# Fitting a nanobody to a Rho guanine nucleotide exchange factor

How can one binder satisfy a surface that mixes hydrophobic side chains, exposed backbone groups and a negative charge? That is the problem posed by this site, spread over the helices, strands and loops of a Rho guanine nucleotide exchange factor from Thalictrum thalictroides.

Target sequence, possibly a single domain: MASFNVSIQESSDPAGKKPQKDSSKNAPLDGNVVFLVFCREDPVSEEELRDYLSSTYGDVVEEIVMEEIDILRQEQPLYARVTFRSQATVDAIMDGNERIQFVINGKHVWARIYIPRE

Starting nanobody: QVQLQESGGGLVQAGSSLRLACAATGSNAKKNAMGWYRQAPGKQRGMVAIIIGDTLIYYADSVKGRFTISRDNAKNTVYLQMNSLKPEDTATYYCHALVRSRIGGIVVHRLYWGQGTQVTVSS

Backbone model:
Amino acid sequence: MASFNVSIQESSDPAGKKPQKDSSKNAPLDGNVVFLVFCREDPVSEEELRDYLSSTYGDVVEEIVMEEIDILRQEQPLYARVTFRSQATVDAIMDGNERIQFVINGKHVWARIYIPRE
Amino acid sequence: QVQLQESGGGLVQAGSSLRLACAATGSNAKKNAMGWYRQAPGKQRGMVAIIIGDTLIYYADSVKGRFTISRDNAKNTVYLQMNSLKPEDTATYYCHALVRSRIGGIVVHRLYWGQGTQVTVSS
């Protein structure tokens, strides 16, 4: 099993602007959202994700939403949705693949374009 | 296995130009992204410029209009043309590349960093 280690730092506001997503009252599908799945034994924090994406691609992240967890049960998030500022960025990252794997601090993370249930 | 080697750094006066180069060796695998980061003493490493895929380019606001990133896929090399240099551009400049690999039918992206090249801009 190959393992690759990466650290990243995320910043908040970019040169780039917005956002089809922020017009969400009648928003179309979220082609700029990537769904990430973590290994149970190797949880990845929001900070690690931001650091990785920032170090890898620059200031391309609009929002990261981690799985909601029950803190009283000491659960760890096993997935996240990342909204990128541009669909062009997502298309370049995925490069025509349905799914890819990142290696973040030695932890393998699956990534695919998020398709809303409905 | 993949190695990134920077060149072109040095000591120059404000207003001068430099061109950095970074050659990737050790694999013919596709580079999904290539770019430049910099770190000044006491500061965090920050993005300067990056090419994602073949055509998507981002710049830090502080270098827009002065720096130009380009790549030569045939030579596996990324360049940073730095014009109108300012003392604030003094930093160690690091090349990075995101290398696409296929391992057991899985597409895996791995990030590599160069060792850095010093750019010092004196007033």

All structures and binding effects here are model predictions, and experiments might show otherwise. Residues are numbered sequentially along each chain, without an antibody scheme. Every mutation is made in the binder, on the best design so far, called the template.

## Trial 1

Is valine 108 to isoleucine predicted to improve on the starting design?

Result: Yes, an improvement, and it becomes the template. In CDR3, valine only grazes target Gln101 and Val103, whereas isoleucine rests against Gln101. Its extra carbon probably supplies useful reach.

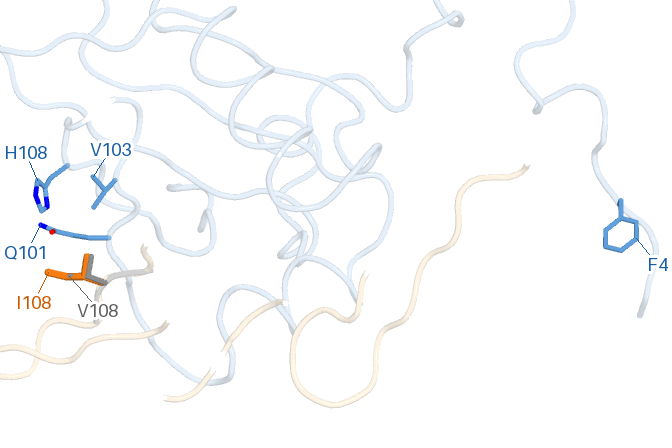
Valine 108 to isoleucine, with the old side chain gray, the new one orange, and target residues, including Gln101 and Val103, blue. Each close-up shows one of several predicted models, with close polar atoms joined by dashes; the description keeps to bonds found in a majority of the models.

## Trial 2

If leucine 111 were changed to valine, would predicted binding suffer?

Result: Yes, severely. This CDR3 residue trades contact with target Thr56 for Tyr52, and binder Tyr37 loses hydrogen bonds to the target backbone at Ser54 and Gly58. Leucine's length may help seat the binder against this helix.

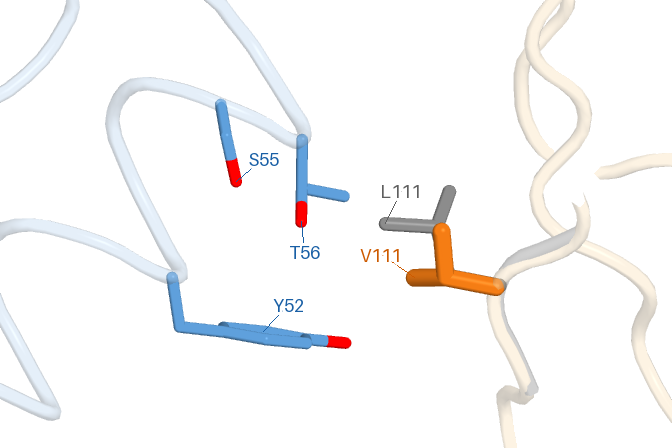
Leucine 111 to valine, near target Tyr52, Ser55 and Thr56.

## Trial 3

Does valine 107 to isoleucine enhance modelled binding?

Result: Yes, and the mutation is kept. Both residues form a backbone hydrogen bond with target Gln101 and touch Ile100, but isoleucine also reaches target Asn97, plausibly reinforcing the pairing between CDR3 and the strand.

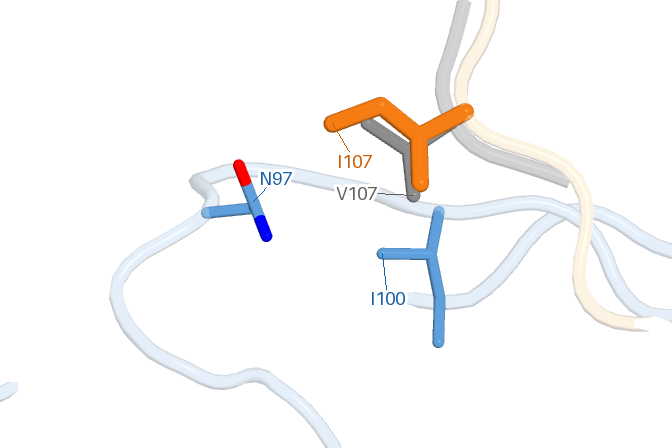
Valine 107 to isoleucine, beside target Asn97 and Ile100.

## Trial 4

Is asparagine 32 to aspartate predicted to improve on the template?

Result: No, a large step backward. The CDR1 asparagine hydrogen-bonds to the backbone of target Ala92, while aspartate finds no stable partner. It cannot donate that bond, and nearby target Asp95 may repel it.

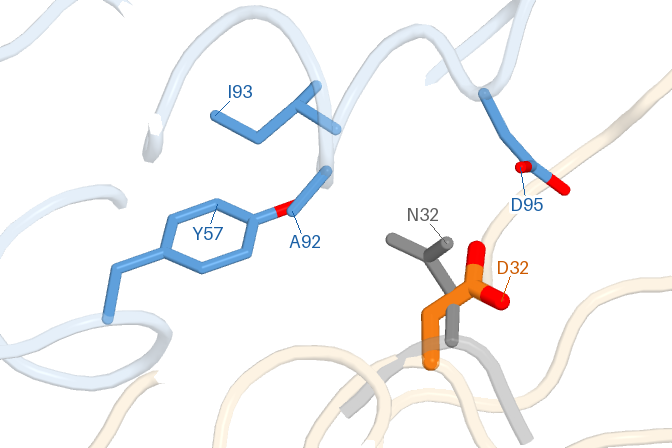
Asparagine 32 to aspartate, near target Ala92, Ile93 and Asp95.

## Trial 5

Would changing isoleucine 50 to leucine hurt computed binding?

Result: Yes, badly. Either isomer lies against target Tyr57, although binder Leu56 loses contact with target Ala92. Branching may matter to the shape of CDR2, but the contacts hardly explain so large a loss.

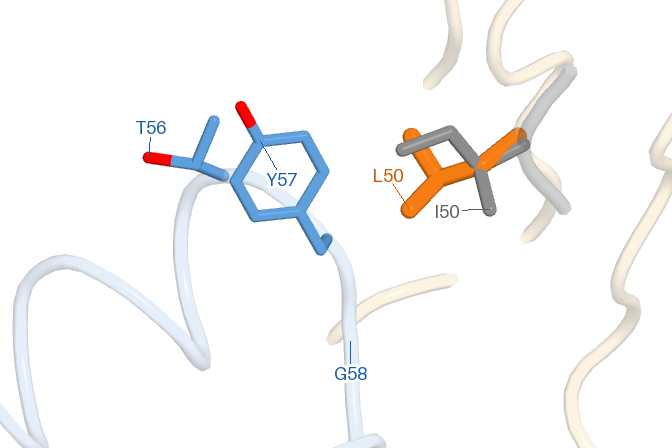
Isoleucine 50 to leucine, beside target Thr56, Tyr57 and Gly58.

## Trial 6

Do lysine 30 to tyrosine and leucine 98 to glutamine together enhance predicted binding?

Result: No, they greatly reduce it. Glutamine keeps leucine's packing against target Thr56 and Tyr57 and adds hydrogen bonds to Tyr52 and Tyr57. However, binder Tyr30 forfeits lysine's salt bridge to target Asp95, and binder Asn32 loses its bond to target Ala92. The lost charge pair is a plausible cause, but neither mutation is tested alone.

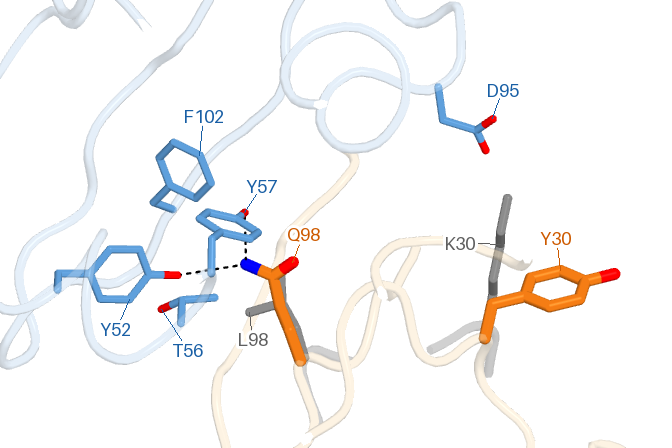
Lysine 30 to tyrosine and leucine 98 to glutamine, with target Tyr52, Tyr57 and Asp95.

## Trial 7

Is glycine 53 to tyrosine expected to be an improvement?

Result: No, a major setback. This CDR2 glycine just brushes target Ala92, and the variant cannot be placed reliably on the target. The ring may not fit, or the loop may need glycine's flexibility.

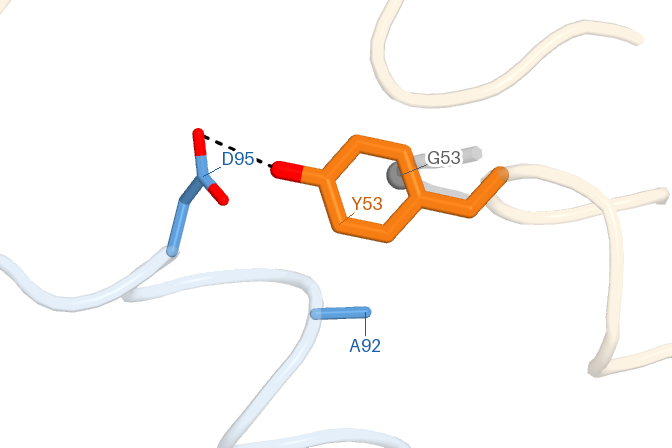
Glycine 53 to tyrosine, near target Ala92 and Asp95.

## Trial 8

If histidine 96 were changed to threonine, would modelled binding suffer?

Result: Yes, greatly. The CDR3 histidine lies against target Thr56 and hydrogen-bonds to its backbone. Threonine makes no lasting contact, probably because it is too short to span the gap.

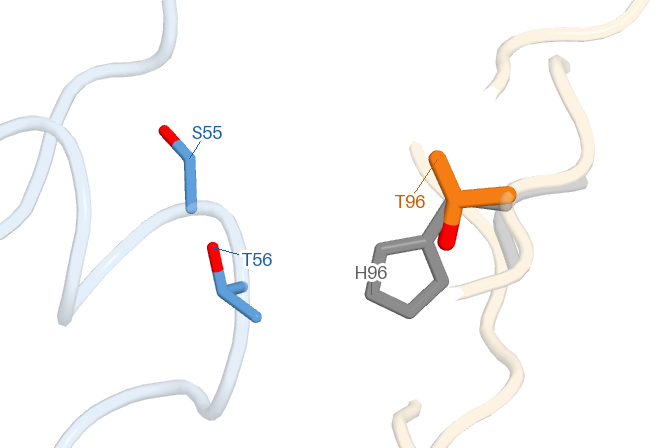
Histidine 96 to threonine, beside target Ser55 and Thr56.

## Trial 9

Does leucine 111 to glutamate enhance predicted binding?

Result: No, it sharply reduces it. Leucine sits against target Thr56, whereas the glutamate variant has no dependable bound arrangement. Together with the valine trial, this suggests a need for both hydrophobicity and reach.

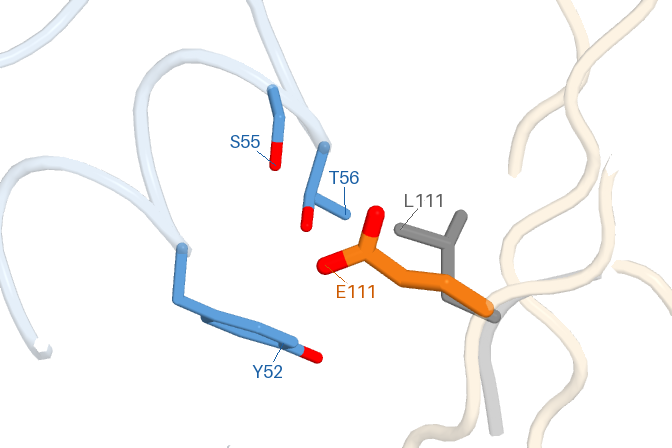
Leucine 111 to glutamate, overlaid on the template's pose, with target Tyr52, Ser55 and Thr56.

## Trial 10

Is arginine 100 to histidine predicted to improve on the template?

Result: No, a large step backward. Both side chains only skim target Asp95 and Asn97, so the contacts leave this unexplained. Arginine may offer an attraction to Asp95 that the shorter, mostly neutral histidine lacks.

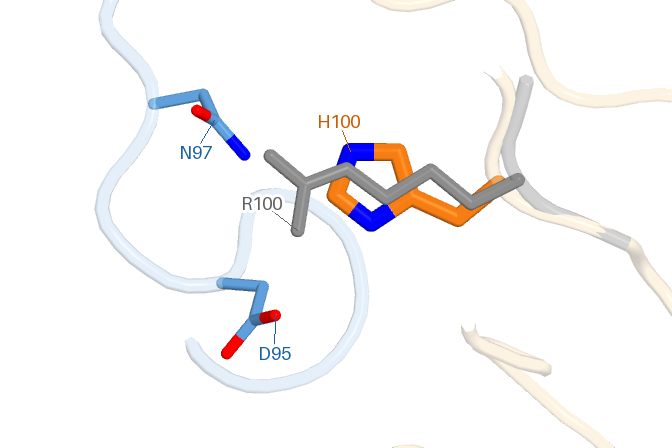
Arginine 100 to histidine, near target Asp95 and Asn97.

## Trial 11

Would asparagine 32 to phenylalanine, combined with isoleucine 106 to valine, hurt computed binding?

Result: Yes, severely. In the template, asparagine bonds to the backbone of target Ala92, and isoleucine contacts target Gln101 and Trp110. The variant yields no trustworthy complex. Crowding by the ring, reduced packing by valine, or both could be responsible.

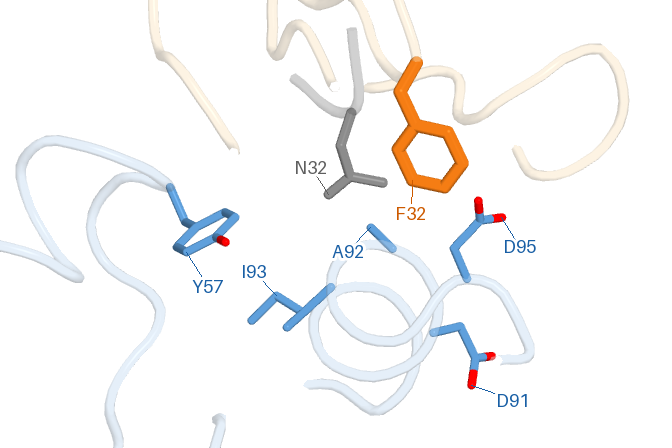
Asparagine 32 to phenylalanine, near target Tyr57, Ala92 and Asp95.

## Trial 12

Do methionine 34 to serine and leucine 98 to asparagine together enhance predicted binding?

Result: Yes, and both enter the template. Neither residue at binder position 34 steadily touches the target. Asparagine gives up leucine's packing against target Tyr57, keeps Thr56, and hydrogen-bonds to Tyr52 and Tyr57. Binder Asn32 gains bonds to target Tyr57 and the Ile93 backbone, and binder Ala33 meets Tyr57, though some contacts elsewhere lapse.

This polar network may explain the gain, but serine could contribute indirectly. Glutamine bonded to the same tyrosines in trial 6, so those bonds alone guarantee nothing.

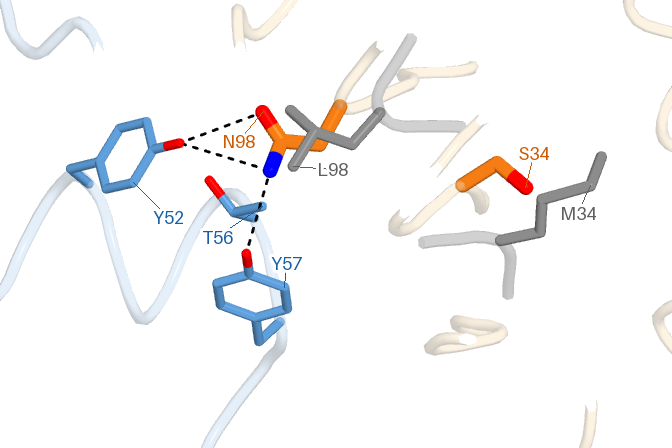
Methionine 34 to serine and leucine 98 to asparagine, with target Tyr52, Thr56 and Tyr57.

## Trial 13

Is asparagine 32 to methionine expected to be an improvement?

Result: No, roughly equal, so asparagine stays. Hydrogen bonds to target Tyr57 and the backbone of Ala92 and Ile93 give way to packing against Asp95. A flexible, neutral chain can apparently compensate where aspartate cannot.

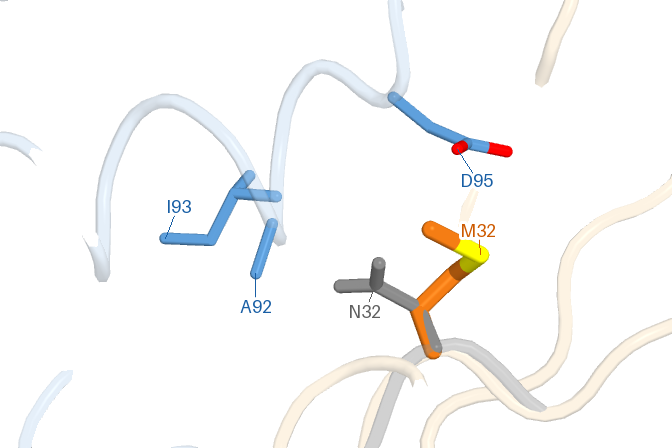
Asparagine 32 to methionine, with the template overlaid on the new pose, near target Ala92, Ile93 and Asp95.

## Trial 14

If isoleucine 108 were changed to lysine, would predicted binding suffer?

Result: No, it would hold steady, and the template is unchanged. Isoleucine now only grazes target Gln101, Val103 and His108. Lysine lies against target Phe4 and Gln101 as the binder shifts, suggesting a position exposed enough to accommodate a charge.

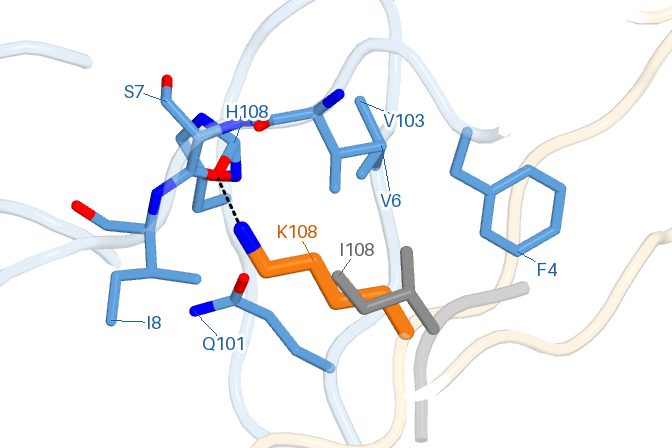
Isoleucine 108 to lysine, near target Phe4, Gln101, Val103 and His108.

## Trial 15

Does histidine 109 to leucine enhance modelled binding?

Result: Yes, and leucine is carried forward. Both residues pair with the backbone of target Gln101 and Val103 and touch Phe102. The binder shifts, and its Asn32 gains packing against target Tyr57 while losing the bond to Ala92. Leucine may better suit the hydrophobic surroundings of Phe102, though its unchanged contacts do not establish this.

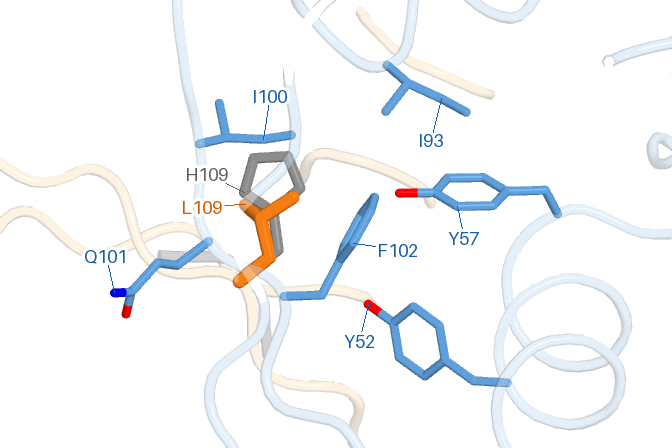
Histidine 109 to leucine, beside target Ile100, Gln101 and Phe102.

## Trial 16

Are isoleucine 107 to threonine and isoleucine 108 to glutamate together predicted to improve on the template?

Result: No, a step backward. Threonine keeps the backbone bond to target Gln101 but loses packing against Asn97 and Ile100. Glutamate replaces packing against target His108 with a hydrogen bond and touches Val103, while the binder shifts. Lost hydrophobic contact may outweigh the new bond, but the two effects cannot be separated.

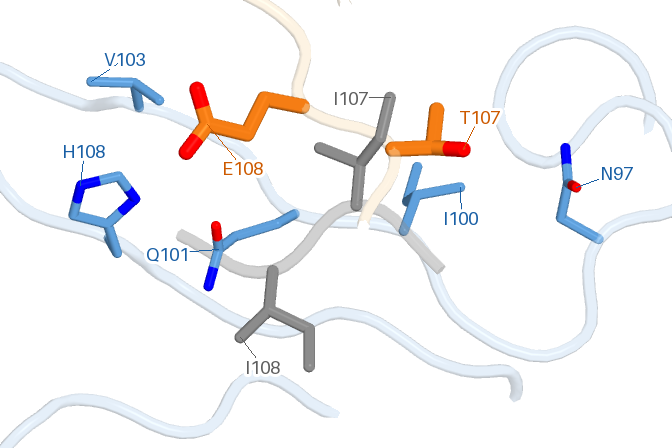
Isoleucine 107 to threonine and isoleucine 108 to glutamate, with target Asn97, Ile100, Val103 and His108.

## Trial 17

Would changing tyrosine 58 to isoleucine hurt computed binding?

Result: No, it would stay about level, and tyrosine is retained. The CDR2 tyrosine contacts target Val60 and hydrogen-bonds to Thr89, whereas isoleucine merely brushes target Tyr57 and Val60. That bond apparently adds little, perhaps because water can replace it.

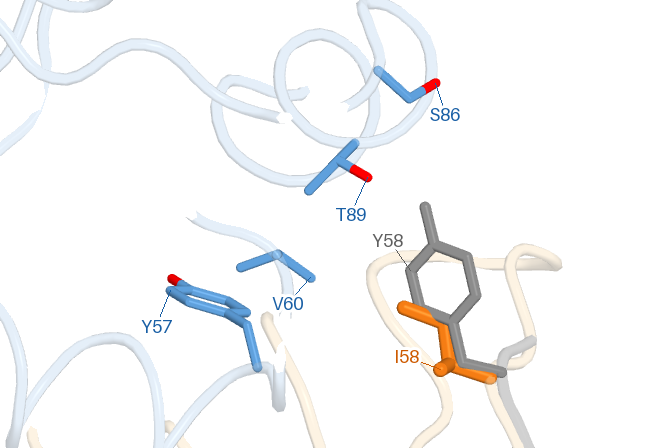
Tyrosine 58 to isoleucine, near target Tyr57, Val60 and Thr89.

## What this target wants

The best design is the template from trial 15: QVQLQESGGGLVQAGSSLRLACAATGSNAKKNASGWYRQAPGKQRGMVAIIIGDTLIYYADSVKGRFTISRDNAKNTVYLQMNSLKPEDTATYYCHANVRSRIGGIIILRLYWGQGTQVTVSS

It carries methionine 34 to serine, leucine 98 to asparagine, valine 107 to isoleucine, valine 108 to isoleucine and histidine 109 to leucine. It is predicted to bind far better than the start, with a confidently modelled interface.

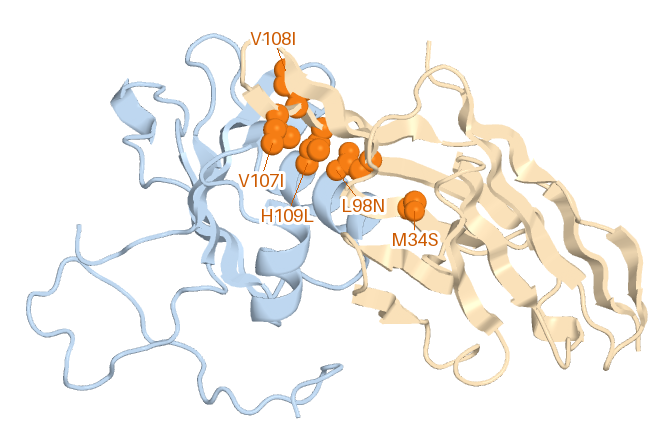
The final complex, with the target pale blue, the binder pale orange and the mutated side chains as orange spheres.

Along the target strand from Ile100 to Val103, the predictions favor backbone pairing supported by hydrophobic side chains, notably binder Ile107 and Leu109. Binder position 108 accepts isoleucine or lysine.

Around target Tyr52, Thr56 and Tyr57, they favor closely fitted aliphatic residues, binder Ile50 and Leu111, alongside hydrogen bonding from His96 and Asn98, the last tested only with Ser34. Near target Asp95, they favor keeping binder Lys30 and Arg100, which both form salt bridges in the final model, and a neutral asparagine or methionine at position 32.

The predictions argue against acidic residues at binder positions 32 and 111, a bulky ring at 53, and shorter side chains at 96, 100 and 111. Even swapping isoleucine for its isomer at position 50 is predicted to be costly.